A phenylalanine on a loop, just after a pair of glycines, is the most distinctive residue of this site on a carboxymuconolactone decarboxylase-like domain-containing protein from Euteleostomi. Nearby helices add aromatic and aliphatic surface, bordered by basic side chains.

Target sequence: MKELVMSHLHLDPETRSMETHTDLRFCATRMPLKEESDVEKRNGEGERSTVLTCPSKQSLSENSNYSHKAQQQQFRDHQQGGFLPNVFKVLAHRPAEFRAFFSYYNALMNKESGGLSKADRELIVVATSAHNHCLYCVVSHSALHRIYSKKTMLADQVAVNYKVAELSAREKAMLDFALTVCRSETVTEEHFSTLEAHGFDREDIWDIAAIAAFFALSNRMAHLTDMRPNAEFYNMGRVPRDKAKASDGQVKYE

Starting 64-residue minibinder: VDLSGYTEEQKDAIIDFMATFLDLLDEDPDDESAEETYNNVLDVVREMAKDSPALQEKLKRHGL

Predicted complex (target, then binder):
């Protein structure tokens, strides 16, 4: 696969930026900043250093001409192997901006506290990125949602029309609000009350809005750079490893 | 994956986030696609660092 060449960036008229400035003083008065003992639990979990390895596919079957052709194709795929998400290839052009972008990304998406799961956070990204027509972000974050949630079809439904997707009432309320933020619509006391009725506290509401806002930035940079999803993202999390052996009685998805 | 043309600064930045991405992929060890992707990512970060003692030390700090 030929990576995108940075010197061939296209300025598509449809990617014209919208210059909207939100008065964050209003948001701060509604959502008191909590000085947090956000001492992450990394000390208890940060010691994972085990590297997992996959079995070699070359050990499966060896026949005359068919096995030789299959081995050559697997060898060619291995020689072209490795996986580098295209967002890294594109955004690493500006390393300082790359670090700022992904530092904020990590603060929002890898947060280990609060009422939003990592699957919830990815679902917000899928819904808002679909609204903004970002192919890269929809495909890549659908893959991450499949991994976190173990639901193989929900991200596809949400990307097309979340209002008919198999969502809980809580998930639907979350996405309704994420889309309100994504469209830059006025946030009201009723939005807060509705979310609180579904069990979101004010810190969770901050997270929903911040994720929607951050991925508006990400979506626009992907449009500017014609960022295409790596082929690997289309398949990640769709087929549990045990599916071919499910005859012995383990169904891993629900 | 063609890694030619990346500067040391670009590789240094990429490795920090790829280490985080590896942690994400390791959360579903039963998914064959996630495990295969994990190993493919690991191959890239090791190849980026293979001729750079500074980047090799960075991999060590990430447990890679």
């Amino acid at each position: 696969m030929k990576e995108l060449v940075m010197s061939h960036l296209h300025l598509d008229p449809e990617t014209r930026s919208m210059e909207t400035h939100t008065d964050l003083r209003f948001c701060a008065t509604r959502m008191p900043l909590k000085e947090e003992s956000d001492v992450e639990k990394r000390n208890g979990e940060g010691e994972r250093s085990t590297v997992l390895t996959c079995p070699s596919k070359q050990s499966l079957s060896e026949n005359s001409n068919y096995s030789h052709k299959a081995q050559q194709q697997q060898f060619r795929d291995h020689q072209q192997g490795g996986f580098l998400p295209n967002v890294f290839k594109v955004l690493a052009h500006r390393p300082a901006e790359f670090r700022a972008f992904f530092s904020y990304y990590n603060a929002l998406m890898n947060k280990e506290s609060g009422g939003l799961s990592k699957a919830d956070r990815e679902l917000i990204v899928v819904a808002t990125s679909a609204h903004n027509h970002c192919l890269y972000c929809v495909v890549s974050h659908s893959a991450l949602h499949r991994i976190y949630s173990k639901k193989t079809m929900l991200a596809d439904q949400v990307a097309v029309n979340y209002k008919v997707a198999e969502l809980s009432a809580r998930e639907k309320a979350m996405l309704d609000f994420a889309l309100t933020v994504c469209r830059s619509e006025t946030v009201t006391e009723e939005h807060f009350s509705t979310l609180e009725a579904h069990g979101f506290d004010r810190e969770d509401i901050w997270d929903i809005a911040a994720i929607a806002a951050f991925f508006a930035l990400s979506n626009r940079m992907a449009h500017l750079t014609d960022m295409r999803p790596n082929a690997e993202f289309y398949n990640m999390g769709r087929v549990p490893r045990d599916k071919a052996k499910a005859s012995d009685g383990q169904v891993k998805y629900e | 994956v063609d890694l030619s043309g990346y500067t040391e600064e670009q590789k240094d930045a990429i490795i920090d986030f790829m280490a985080t991405f590896l942690d994400l992929l390791d959360e579903d060890p039963d998914d064959e696609s996630a495990e295969e992707t994990y190993n493919n990512v690991l191959d890239v970060v090791r190849e980026m660092a293979k001729d750079s003692p500074a980047l090799q030390e960075k991999l060590k700090r990430h447990g890679l």

All structures and binding outcomes here were predicted by computation, and none came from an assay.

In the starting model, the binder's second helix lay against that phenylalanine, target F83. Its first helix presented F17, M18, F21 and L24 to the hydrophobic surface, while its acidic residues met target R99, K118 and R241. Each trial made one mutation in the running best, and only improvements were carried forward.

## Trial 1: A13V

For the A13V variant, predicted binding was stronger than the starting design's. Binder A13, in the first helix, rested against target F98 and R99. Valine kept those contacts and also reached P95, so its extra methyl groups probably filled spare room. Elsewhere, binder D2 gained a salt bridge to target R76, and binder F17 lost touch with target N106. A13V was carried forward.

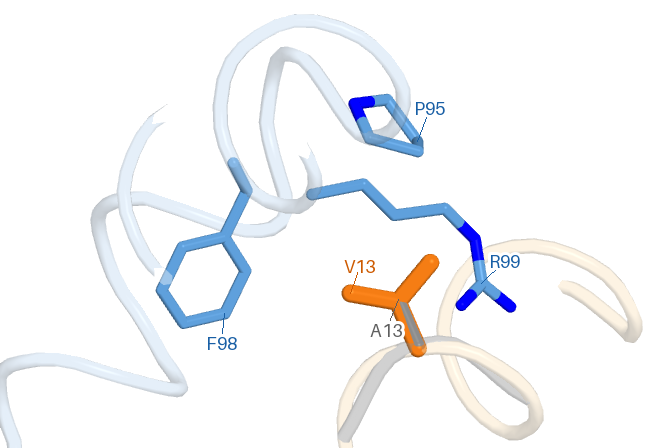
A13V beside target P95, F98 and R99, with the old binder overlaid on the new pose, the old side chain gray, the new one orange and target residues blue. These views use one predicted model apiece and draw its polar contacts as dashes; the discussion ignores those that don't recur across predictions.

## Trial 2: L3K

Upon L3K, the modelled complex formed less readily. In the binder's opening loop, leucine had only grazed target L84, and lysine found no lasting partner. The binder shifted, losing the D2 salt bridge to target R76 and the I14 contact with target F88, though it gained others. Leucine may have helped to seat this loop, and it was retained.

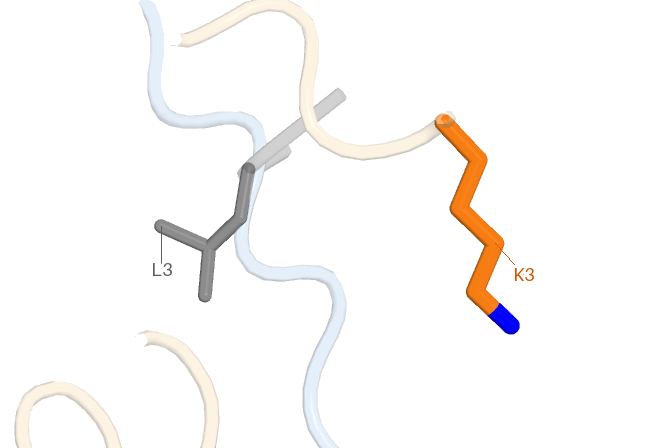
L3K with the old binder overlaid on the new pose and no target residue near enough to draw.

## Trial 3: N40S

In silico, N40S lowered affinity for the target. Binder N40, in the second helix, lay against target G82 and F83 and made a backbone-to-backbone hydrogen bond with F83. Serine still hydrogen-bonded to that backbone but packed only against G82, suggesting a poorer fit to the loop. Asparagine stayed.

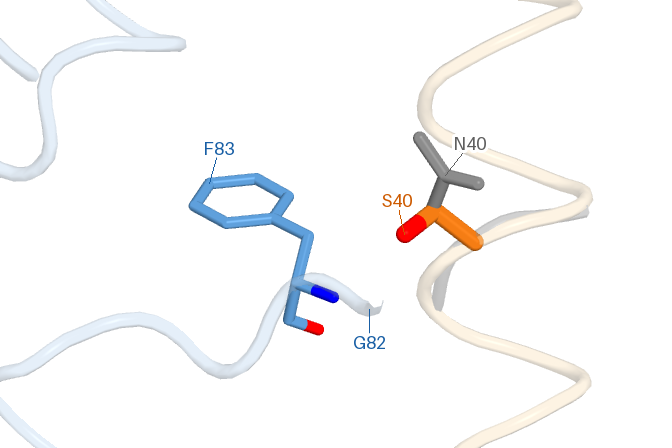
N40S beside target G82 and F83, with the old binder overlaid on the new pose.

## Trial 4: P29R

With P29R in place, the target was predicted to be engaged better than by the running best. Proline, in the loop after the binder's first helix, had made a backbone hydrogen bond to target R241, which arginine only brushed. Among other changes, binder D30 exchanged its backbone hydrogen bond with R241 for a salt bridge. Since arginine offered so little contact, the benefit may have come from freeing the loop of proline's constraint. P29R joined A13V.

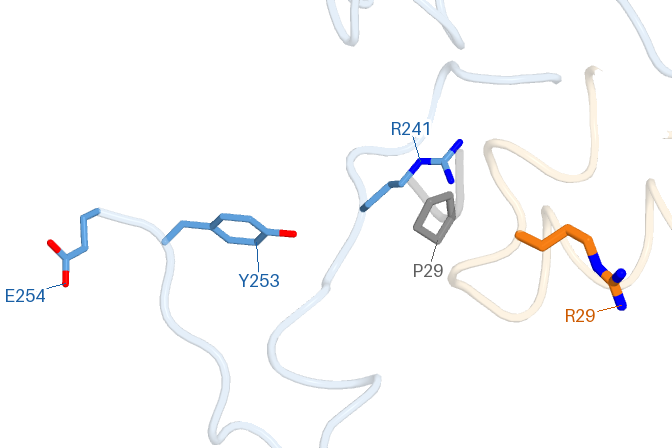
P29R with target R241, Y253 and E254.

## Trial 5: F21E

Here F21E sharply lowered predicted binding. Binder F21, in the first helix, had nestled among target F83, P85 and F233, whereas the variant could not be placed reliably on the target. Burying a carboxylate among those nonpolar rings would probably cost its hydration with nothing in return. The mutation was dropped.

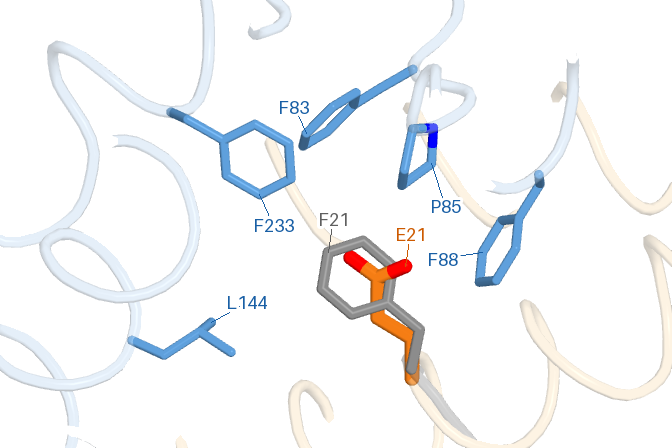
F21E overlaid on the earlier design's pose, among target F83, P85, F88, L144 and F233.

## Trial 6: V41S

Computationally, the binder carrying V41S bound comparably to the running best. Valine in the second helix had leaned on target F83, which serine scarcely reached. The binder shifted, bringing its V1 against F83 and its S33 against target M236, perhaps in compensation. Valine was kept.

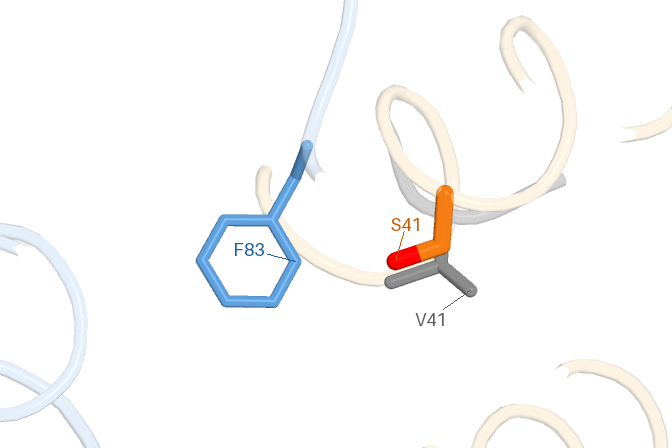
V41S beside target F83.

## Trial 7: F17A

For the F17A variant, binding was expected to be stronger than the running best's. Binder F17 had contacted target F88, F98, R99 and F102 from the middle of the first helix. Alanine kept the aromatic neighbors but lost R99, and binder T20 now reached F102. The large ring may have crowded this patch, with a methyl group letting the helix settle more comfortably. The running best became A13V+F17A+P29R.

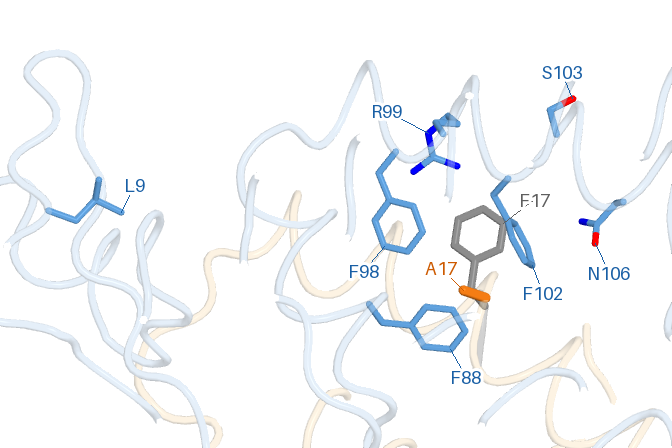
F17A with target residues including F88, F98, R99 and F102.

## Trial 8: D28A

Upon D28A, the complex was predicted to form less readily. In the binder's loop between the first and second helices, D28 had lain against target I147 and paired with K150. Alanine lost the salt bridge and hardly reached I147. Binder D30 took up K150 in the shifted pose, apparently without making good the loss. Aspartate stayed.

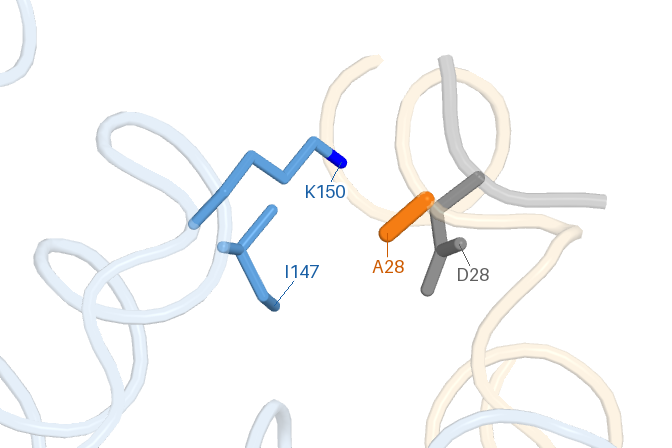
D28A beside target I147 and K150.

## Trial 9: D12E

In silico, D12E left affinity about unchanged. Either acid at this first-helix position formed a salt bridge with target R99, although the pose moved. The flexible arginine presumably accommodated the extra methylene. The mutation was not adopted.

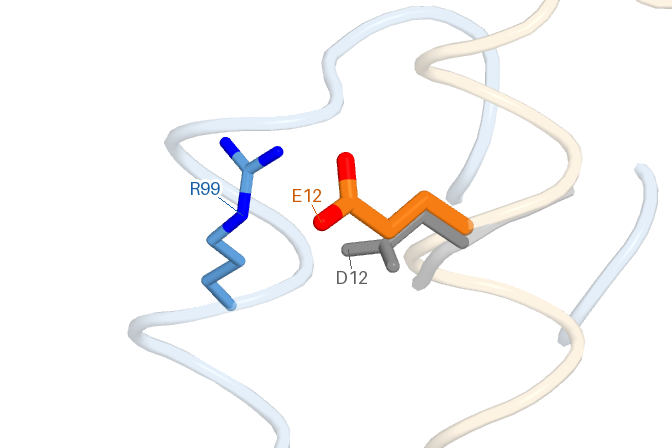
D12E beside target R99.

## Trial 10: R29P

With R29P in place, the modelled target was engaged worse than by the running best. Neither residue at this binder loop position held a lasting target contact, so direct contacts did not explain the result. The reversal shifted the pose and agreed with trial 4, again suggesting an effect on loop conformation. Arginine remained.

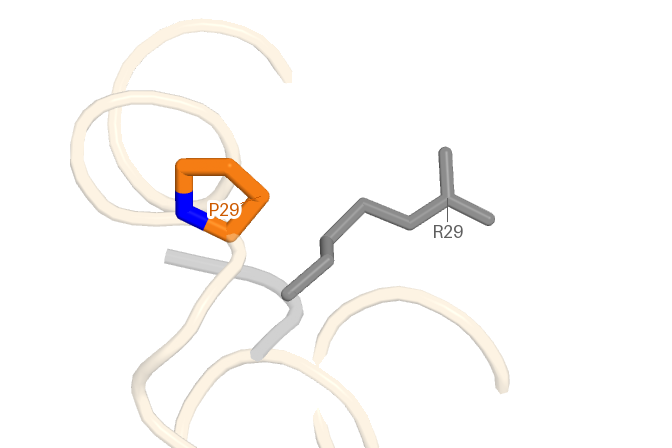
R29P, with no target residue close enough to show.

## Trial 11: D26A

Here D26A kept predicted binding steady. Near the end of the binder's first helix, neither aspartate nor alanine consistently touched the target. The pose shifted, but this charge appeared dispensable. The running best was unchanged.

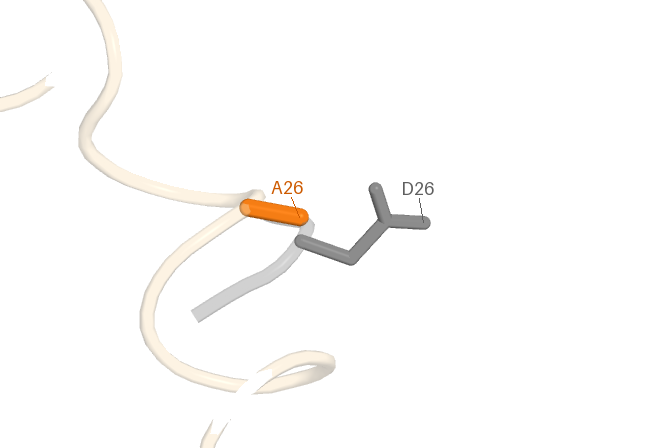
D26A, with no target residue within drawing distance.

## Trial 12: N40I

Computationally, the binder carrying N40I bound unfavorably compared with the running best. Isoleucine preserved the contact with target G82 and the backbone hydrogen bond to F83, and added packing against F83 that asparagine by now lacked. However, the binder moved and its M18 lost target P85. As serine had also fared worse, asparagine's particular shape and polarity seemed to suit this spot, and it was kept.

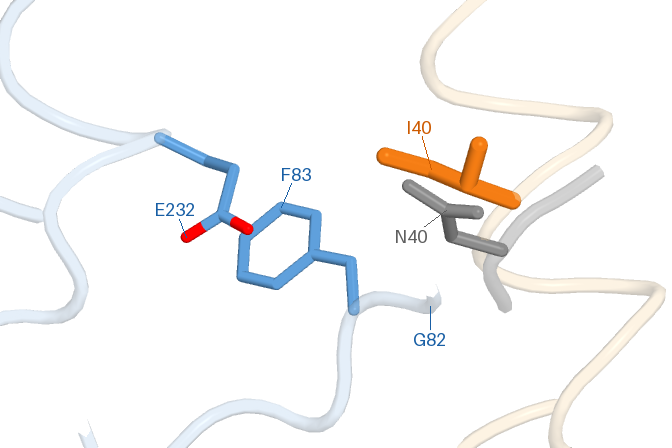
N40I with target G82, F83 and E232.

## Trial 13: I14M

For the I14M variant, expected binding was on par with the running best's. Isoleucine in the first helix had touched target A92. Methionine also reached target L84, as did binder M48 in the shifted pose. The added contact brought no evident benefit, and isoleucine stayed.

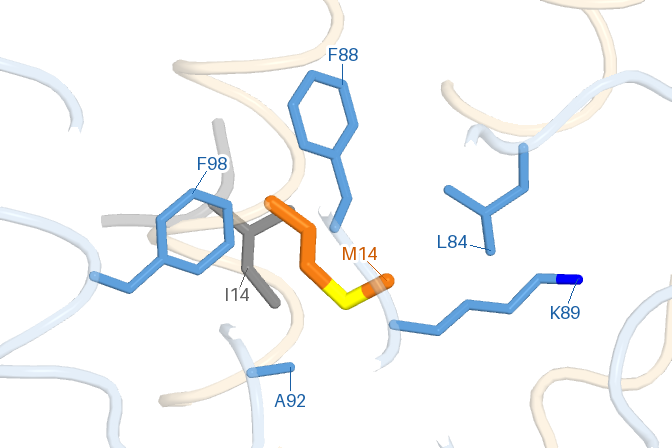
I14M among target L84, F88, K89, A92 and F98.

## Trial 14: D28Y

Upon D28Y, the modelled complex formed about as readily. Tyrosine gave up the salt bridge to target K150 but kept I147 and added Y148. As the pose shifted, binder D30 paired with K150, and the loop gained hydrogen bonds to target G237 and R241. Set beside alanine, this suggested that position 28 needed a substantial hold on this patch, whether through charge or broader packing. D28Y was not carried forward.

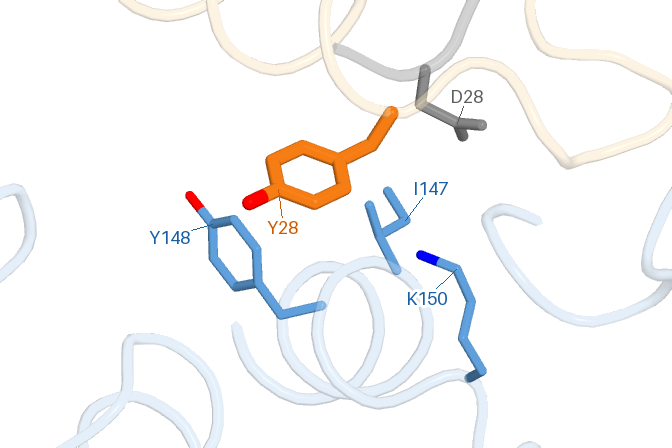
D28Y beside target I147, Y148 and K150.

## Trial 15: V44M

In silico, V44M reduced affinity for the target. Valine in the second helix had sat against target G82, whereas methionine contacted F83 and L84. The binder shifted, losing its V1 backbone hydrogen bond to target G81 and the salt bridges from its E27 and D28 to target K118 and K150. The longer side chain may have levered it out of position, and valine was retained.

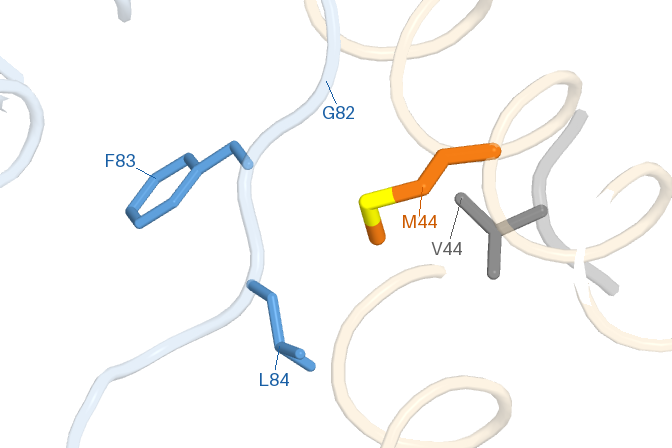
V44M beside target G82, F83 and L84.

## Trial 16: G5N

With G5N in place, the target was engaged as well as by the running best, according to the prediction. The pose moved, but neither residue made a persistent target contact from the binder's opening loop. Glycine stayed.

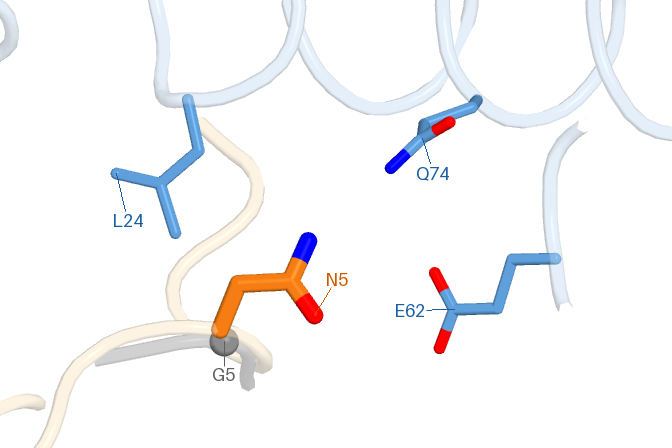
G5N with target L24, E62 and Q74, the old binder overlaid on the new pose.

## Trial 17: T7S

Here T7S left computed binding about level. Threonine and serine both lacked a stable target partner in that same binder loop, so the lost methyl group probably mattered little despite a shift in pose. The mutation was not kept.

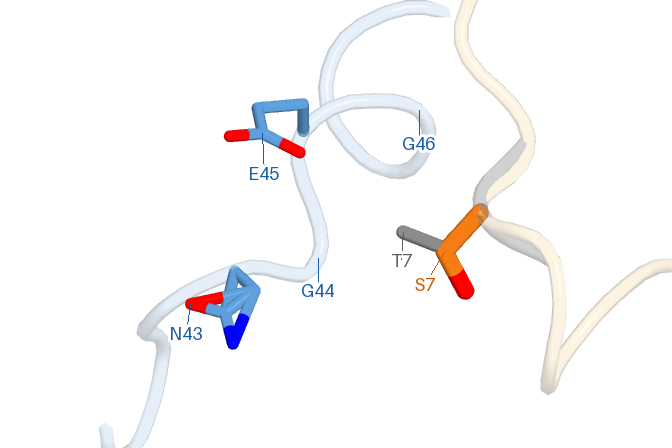
T7S with target N43, G44, E45 and G46, the old binder overlaid on the new pose.

## Trial 18: T20L

Computationally, the binder carrying T20L bound comparably to the running best. Threonine in the first helix had touched target F102, and leucine extended the contact to N106. A nonpolar group may gain little against that polar amide. Threonine remained.

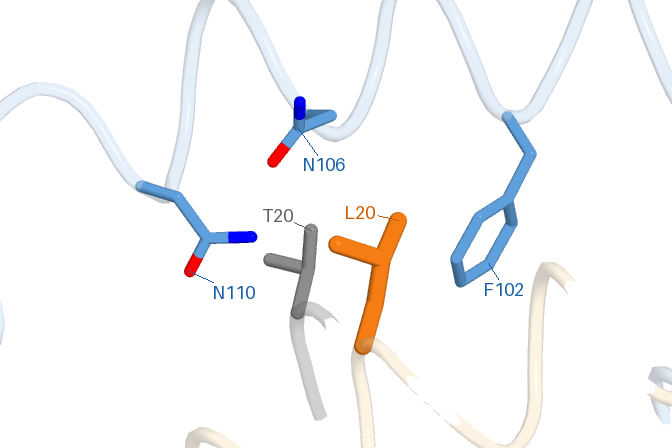
T20L beside target F102, N106 and N110.

## The overall best

The best design was A13V+F17A+P29R, which had a confidently modelled interface and was predicted to bind far better than the start.

Final sequence: VDLSGYTEEQKDVIIDAMATFLDLLDEDRDDESAEETYNNVLDVVREMAKDSPALQEKLKRHGL

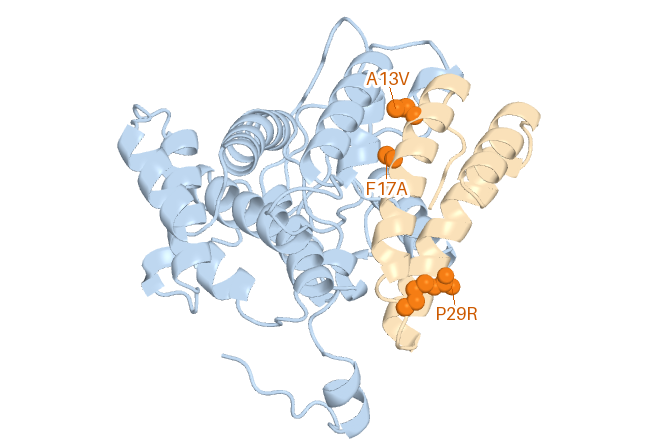
The whole final complex, with the target pale blue, the binder pale orange and the side chains of A13V+F17A+P29R as orange spheres.

## What this target wants

The predictions favored a first helix with a nonpolar face carefully sized to the target. Binder F21 sat among target F83, P85, F233 and M236, flanked by binder M18 and L24, whose contacts were never tested by mutation. Near target F98, valine was preferred to alanine at binder position 13, and alanine to phenylalanine at 17. Along the target's G82 and F83, they favored asparagine at binder position 40 and a compact valine at 44.

Around the edge, binder D12, E27, D28 and D30 paired with target R99, K118, K150 and R241, respectively. Glutamate served equally at binder position 12, as did tyrosine at 28, and arginine was preferred to proline at 29 even without a lasting contact.

Above all, the predictions argued against an acid at binder position 21. They also disfavored lysine at 3, alanine at 28, serine or isoleucine at 40, and methionine at 44. Simply reaching more of the target, as at binder positions 14 and 20, brought no predicted gain.